Student: The target is a universal stress protein from Paenibacillus: MLFTNILVAFDGSEPSSKALDKAIAFCREDASVKLHVLHIMNLRTMIIGEAMITPPANYEADLMKEAEEIAEEANRRTAGLPNAQAAVVYQGPPAKTILEYAKEQGCDLIVIGNRGHSGFTEMMLGSVSHNVAQHSPIPVLIVK
The starting binder is a nanobody: EVQLVESGGGLVQAGGSLRLSCVASGITVGRHWIAWYRQPPGNERDWVATIGGRSLDYADSVKGRFTVSRDNAKNTLYLQMNSLEPEDTATYYCWDKNTQIWGQGTLVTVSS

Predicted complex (target, then binder):
């Protein structure tokens, strides 16, 4: 078997859903393959003028709820796969967080979509996919 | 410490019913994705059903005959098995997807 410990970055977009489907196919071909599903939420410090302010009280709760819904979707898609761990949600810079999580979990493959929710054209890689492919010490499978 | 303890297994005649329980400690069943699996004698573990969030999914082989439910007050998952057939004979396990912990299993034997 080529890969034994796979990481998928998932954000609910169509490209990330295709990436997840591919990783699921690996898991179905070989029950010994472990699948990690990672969603990264983007929490930003608000700056207005030269002042830094805290976000409104419900801002973080809304972001957490959205992230939980994305993780739930991944869990539904992997419901019958004992080799797929429940999706985890991290906050941080997406590419760096993907690479660090892959290292921490000992992953031997990263599977990602060619773009996320951003408005990039179909002919260009998203900035996260490009950065991960450029800096990853392990194979990266970009799914179109 | 996370533990899952199955109970309710036993010997039942074909066509009968049985209700299995999975009592959890160290986790909250309502916040986790938990599944039932079964292992027929001499075979690999087969997926039976998964419950999590608002999702409830069953293997085709048990749809319409098996029902999963939760009692959050008792931190317990149930598997109601109706119209049992000899091929349902197996050790039944609950499994927590979030922690990847398995229970010890409970044996169900369905006689013809």
């Amino acid at each position: 078997m080529l890969f034994t410990n796979i990481l998928v970055a998932f954000d609910g977009s169509e490209p990330s859903s295709k990436a997840l489907d591919k990783a699921i196919a690996f898991c179905r071909e070989d029950a010994s393959v472990k699948l990690h599903v990672l969603h990264i939420m983007n929490l930003r410090t608000m700056i207005i003028g030269e002042a830094m302010i805290t976000p409104p009280a419900n801002y973080e709760a809304d972001l957490m709820k959205e992230a939980e819904e994305i993780a739930e979707e991944a869990n539904r898609r992997t419901a019958g796969l004992p080799n797929a761990q429940a999706a985890v949600v991290y906050q941080g810079p997406p590419a760096k967080t993907i690479l660090e999580y892959a290292k921490e979990q000992g992953c031997d493959l990263i599977v990602i979509g060619n773009r996320g929710h951003s408005g990039f054209t179909e002919m260009m890689l998203g900035s996260v996919s490009h950065n991960v492919a450029q800096h990853s010490p392990i194979p990266v499978l970009i799914v179109k | 410490e996370v533990q899952l303890v199955e109970s309710g297994g036993g010997l039942v005649q074909a066509g009968g019913s049985l209700r299995l329980s999975c009592v959890a400690s160290g986790i909250t069943v309502g916040r986790h994705w938990i599944a039932w699996y079964r292992q027929p004698p001499g075979n690999e573990r087969d997926w039976v059903a998964t419950i999590g969030g608002r999702s409830l999914d069953y293997a085709d082989s048990v749809k319409g005959r098996f029902t999963v439910s939760r009692d959050n007050a008792k931190n317990t998952l149930y598997l109601q098995m109706n119209s049992l057939e000899p091929e349902d004979t197996a050790t039944y396990y609950c499994w927590d997807k979030n922690t990847q912990i398995w229970g010890q299993g409970t044996l169900v034997t369905v006689s013809s």
How does it sit?

Tutor: Nothing here is measured; every structure and effect on binding is a model's prediction. Numbering runs sequentially along each chain, without an antibody scheme.

The nanobody covers a target helix and the loop after it. Binder W33, in CDR1, lies against helix residues E72, N75 and R76, with CDR2 alongside. Framework aromatics meet target A79, G80 and P82, while CDR3 follows the loop to A86.

Student: Is complex formation favoured or disfavoured by T50E?

Tutor: Strongly disfavoured, in the prediction. Binder T50, in CDR2, rests on target A79 and hydrogen-bonds to its backbone. With glutamate, no reliable pose emerges. A longer, charged side chain probably fits poorly there. The starting design remains the incumbent, our best so far.

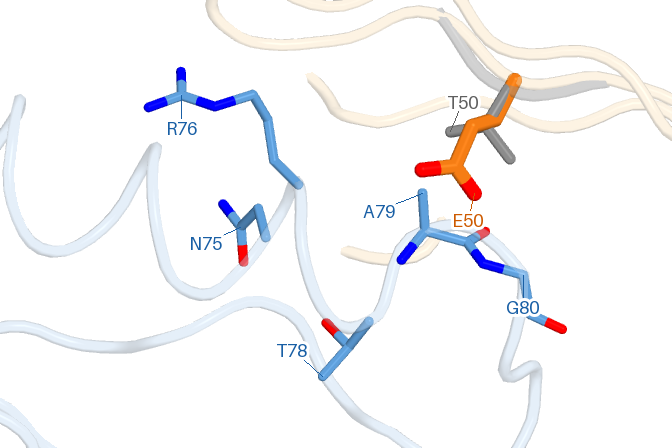
T50E overlaid on the earlier pose near target A79, with the old side chain gray, the new one orange and target residues blue. Here and below, any dashes link polar atoms that lie close in one sampled model; the text goes by what most predictions agree on, which may be fewer bonds.

Student: What's the binding verdict on K97F/Q100T?

Tutor: Unfavourable: much weaker predicted binding. In CDR3, K97 hydrogen-bonds to the backbone of target T78, L81 and A84, while Q100 leans on target Q85. The variant cannot be placed with confidence. Phenylalanine lacks lysine's hydrogen-bond donor group, a likely cause, though this step doesn't separate the changes.

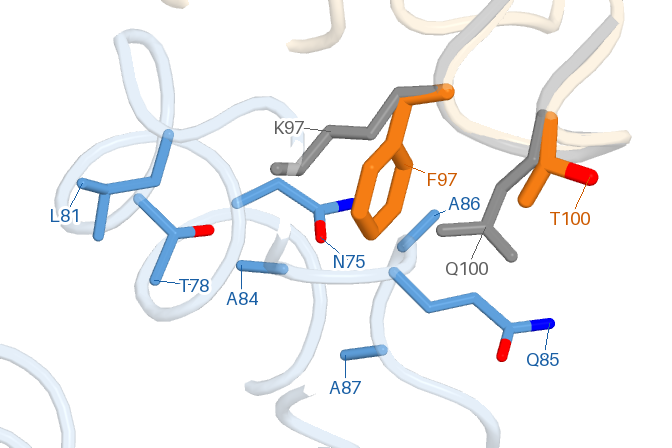
K97F/Q100T overlaid on the earlier pose, near target T78, L81, A84 and Q85.

Student: Does the W33Q variant lose affinity?

Tutor: Yes, predicted affinity falls sharply. Tryptophan spans target E72, N75 and R76, and with glutamine the binder finds no convincing position. The broad ring presumably covers those helix side chains as a smaller, polar group cannot.

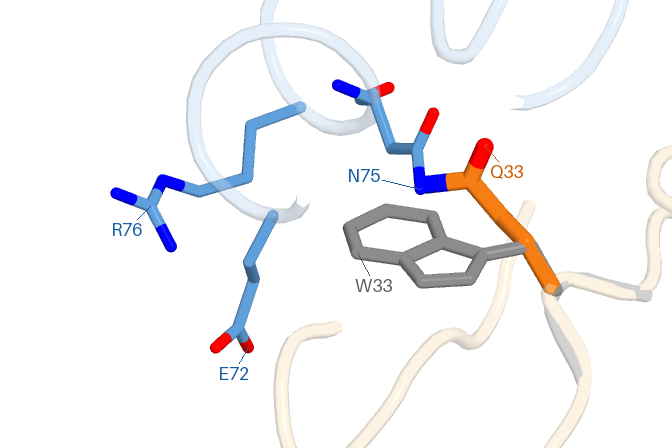
W33Q overlaid on the earlier pose, beside target E72, N75 and R76.

Student: Weaker or stronger: the binder with R54K/W95F?

Tutor: Much stronger, as modelled, and it becomes the incumbent. Both positions keep their roles: 54 in CDR2 makes a backbone hydrogen bond to target E72, and 95 in CDR3 sits against target P82.

Elsewhere, binder S55 gains hydrogen bonds to target E72, and binder N98 a backbone bond to target Q85. Binder K97 gives up its bond to the target's T78 side chain and its packing on T78 and Q85. The smaller ring may let the loops settle differently, but neither change can be credited alone.

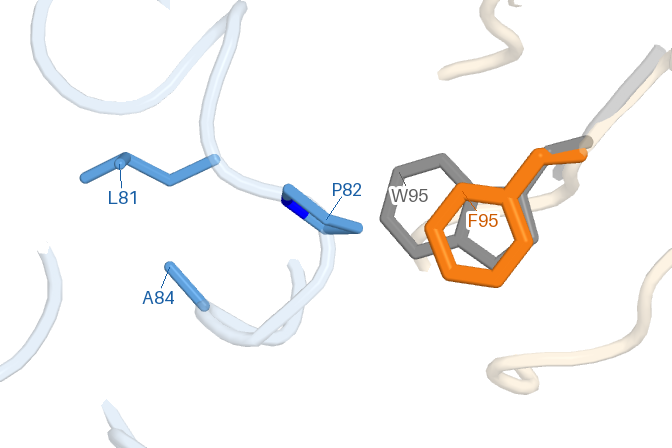
W95F beside target L81, P82 and A84.

Student: Does W33N/K54R show enhanced affinity over the incumbent?

Tutor: No, computed affinity is greatly diminished. Binder W33 covers the helix and target A86, and K54 bonds to target E72; the variant has no dependable pose. Since arginine made that same bond in the starting design, suspicion falls on losing the tryptophan.

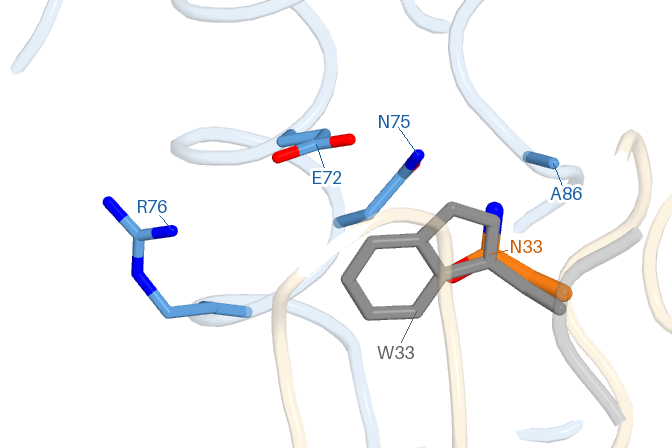
W33N with target E72, N75, R76 and A86.

Student: Quick check on T28D/Q100L: gain, loss, or wash?

Tutor: A predicted gain, and both changes carry forward. In the incumbent, Q100 touches target Q85 and hydrogen-bonds to the P82 backbone. Leucine gives up that bond but lies against both Q85 and the target's strand residue K34, perhaps suiting their hydrocarbon portions. Binder position 28, in CDR1, has no lasting contact before or after, so its share is unknown.

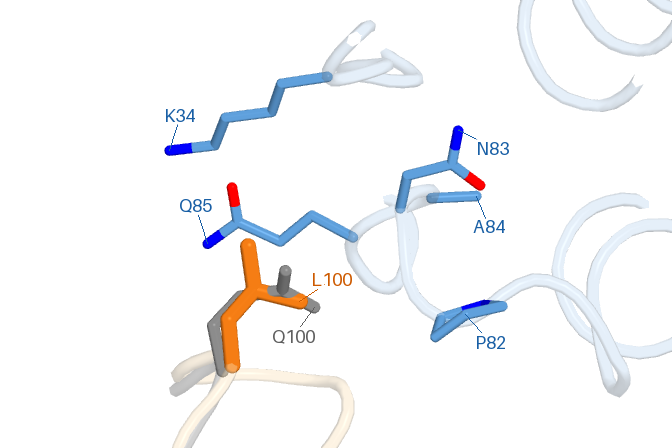
Q100L near target K34, P82 and Q85.

Student: Does G52R favour or disfavour the complex?

Tutor: It is predicted to disfavour it heavily. Binder G52, in CDR2, only grazes target E72, and the arginine variant has no clear placement. A salt bridge might seem available, but there may be no room, or the loop may need glycine's flexibility.

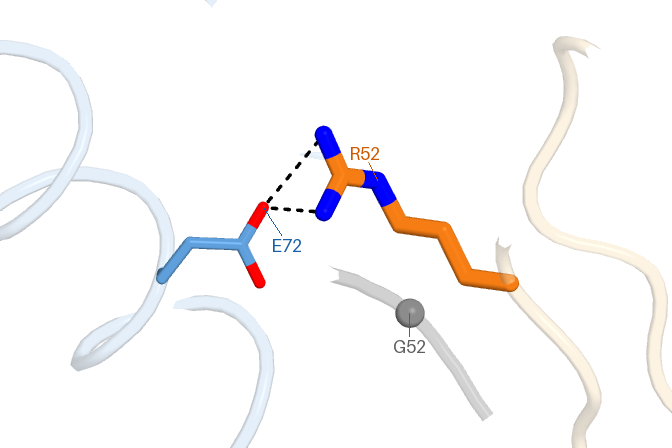
G52R beside target E72.

Student: What's the verdict on S55T/L100V?

Tutor: Unfavourable: far weaker modelled binding. Threonine keeps serine's side-chain bond to target E72 and its contact with R76, but loses the backbone bond to E72. The shorter valine touches target Q85 without reaching K34, and binder N98 loses its bond to Q85. Both new residues branch close to the backbone, which may strain the loops; either could be responsible.

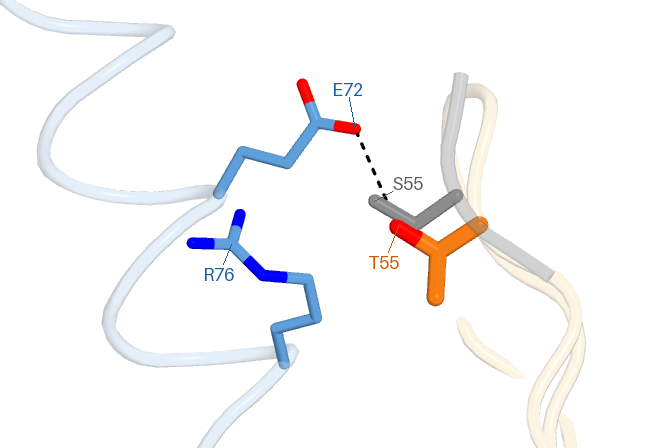
S55T with target E72 and R76.

Student: Does D57L cost affinity?

Tutor: No, it gains predicted affinity and joins the incumbent. This CDR2 aspartate only brushes target R76 and A79, whereas leucine settles against A79. A nonpolar side chain plausibly suits alanine's methyl group better than a charge that prefers water.

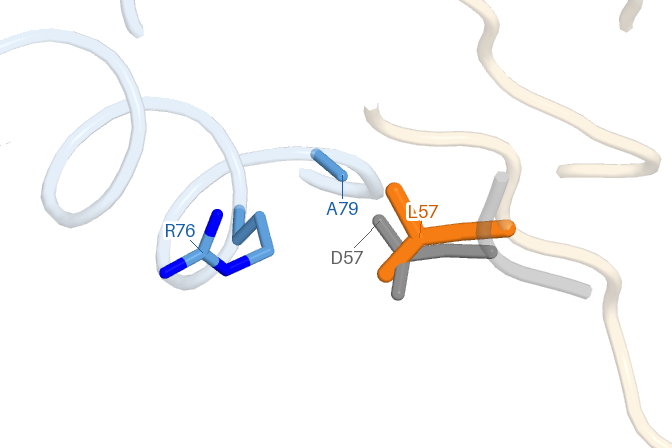
D57L beside target R76 and A79.

Student: Weaker or stronger with K97F/L100Y?

Tutor: Far weaker, by prediction. The incumbent's K97 bonds to the backbone of target T78, L81 and A84, and its L100 meets target K34 and Q85. The variant yields no trustworthy pose. Both steps containing K97F end this way, which points to the lysine without isolating it.

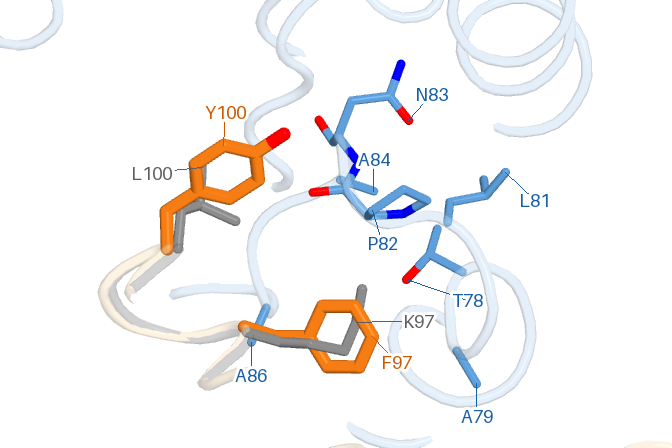
K97F/L100Y overlaid on the earlier pose, near target T78, L81, P82 and A84.

Student: Is affinity enhanced over the incumbent with G53N/N98T?

Tutor: No, it is expected to diminish. Binder position 53 skims target E72 either way. At 98, threonine preserves the backbone bond to target Q85 but loses asparagine's packing against A86. That loss may matter, as may replacing a loop glycine, though the contacts show no cost at 53.

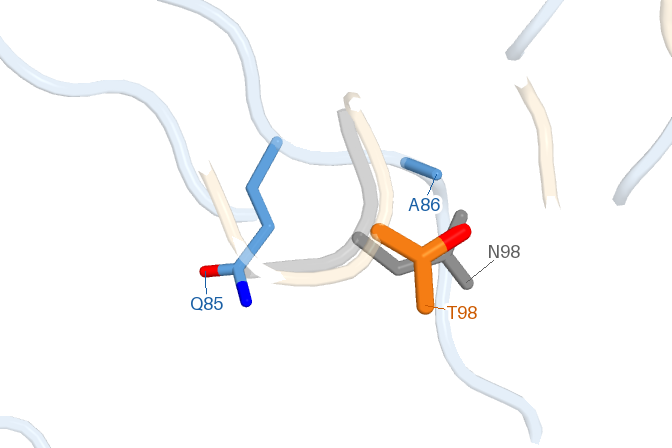
N98T with target Q85 and A86.

Student: Gain, loss, or wash for S55G/L57F?

Tutor: A large computed loss. Binder S55 now hydrogen-bonds to both E72 and R76 on the target helix, while glycine holds no stable contact. Phenylalanine at 57 reaches target R76 as well as A79, but binder N98 slips off target A86. Losing serine's bonds probably outweighs the added packing, although the ring could itself be disruptive.

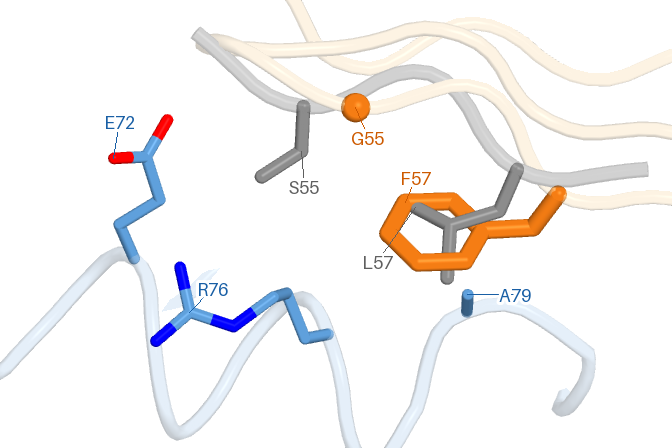
S55G/L57F near target E72, R76 and A79.

Student: Is complex formation favoured or disfavoured by F95M?

Tutor: Neither; predicted formation is about the same, so the incumbent keeps F95. Methionine also rests on target P82, though binder L57 loses touch with target A79. A flexible hydrophobic chain apparently serves about as well as a ring against this proline.

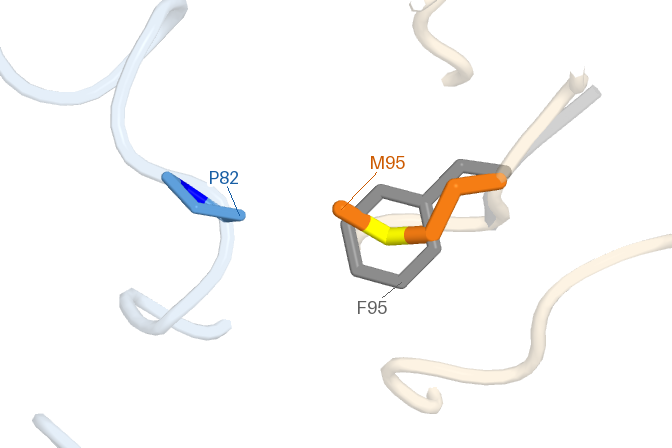
F95M beside target P82.

Student: And the binding verdict on G52I/S55P?

Tutor: Unfavourable: binding is predicted to be much weaker. Binder G52 lies just within reach of target E72, and S55 bonds to E72 and R76; the variant has no settled pose. Proline lacks both serine's hydroxyl and its backbone NH, while isoleucine adds bulk where arginine also fared badly. Either might suffice.

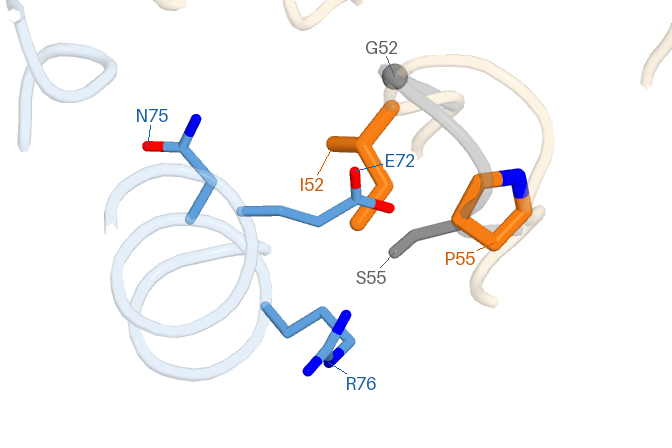
G52I/S55P overlaid on the earlier pose, near target E72, N75 and R76.

Student: Does the S55W/L100W variant lose affinity?

Tutor: Yes, modelled affinity drops. Tryptophan at 55 still bonds to target E72 and lies on R76, but lacks serine's backbone bond to E72 and its bond to R76. Binder K54 loses its E72 bond too.

Tryptophan at 100 keeps leucine's partners, adds target L35, H36, N83 and A84, and bonds to the P82 backbone. That wider contact may fail to offset the disturbance in CDR2, though the two effects aren't separated.

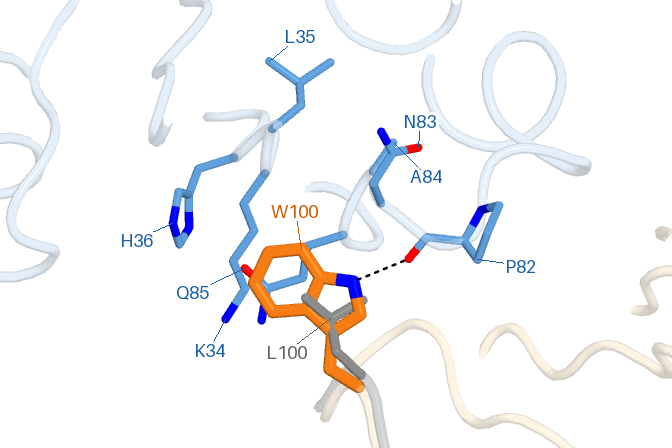
L100W among target K34, H36, P82 and Q85.

Student: Which design comes out best overall?

Tutor: The one carrying T28D/R54K/D57L/W95F/Q100L, predicted to bind far better than the start, with a confidently modelled interface: EVQLVESGGGLVQAGGSLRLSCVASGIDVGRHWIAWYRQPPGNERDWVATIGGKSLLYADSVKGRFTVSRDNAKNTLYLQMNSLEPEDTATYYCFDKNTLIWGQGTLVTVSS

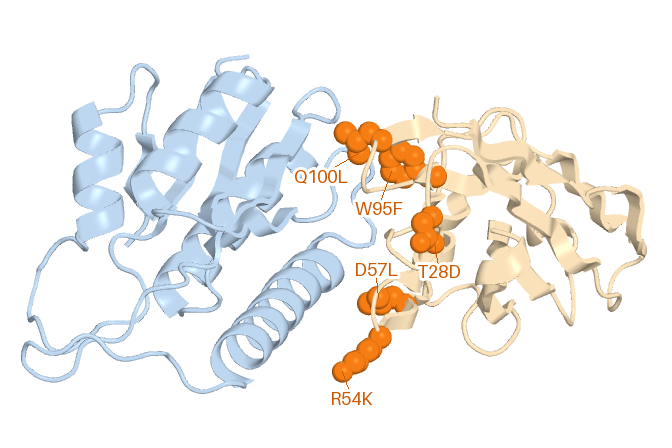
The final complex, with the target pale blue, the binder pale orange and side chains that differ from the start as orange spheres.

Student: So what does this target want from a binder?

Tutor: Along the helix, the predictions favour a broad aromatic at binder 33 and a small hydrogen-bonding serine at 55, facing target E72 and R76. At target A79, they favour compact T50 and nonpolar L57. Along the loop, they favour K97 donating hydrogen bonds to the target backbone, N98 beside target Q85 and A86, and leucine at 100 reaching target K34. Target P82 takes phenylalanine or methionine at binder 95, alongside framework Y37 and W102, which were never varied.

They argue against glutamate at 50, bulk at 52 and smaller polar residues at 33. From paired changes only, they also discourage replacing S55 or K97. Extra contact from a larger side chain is no guarantee of better predicted binding when existing hydrogen bonds are lost.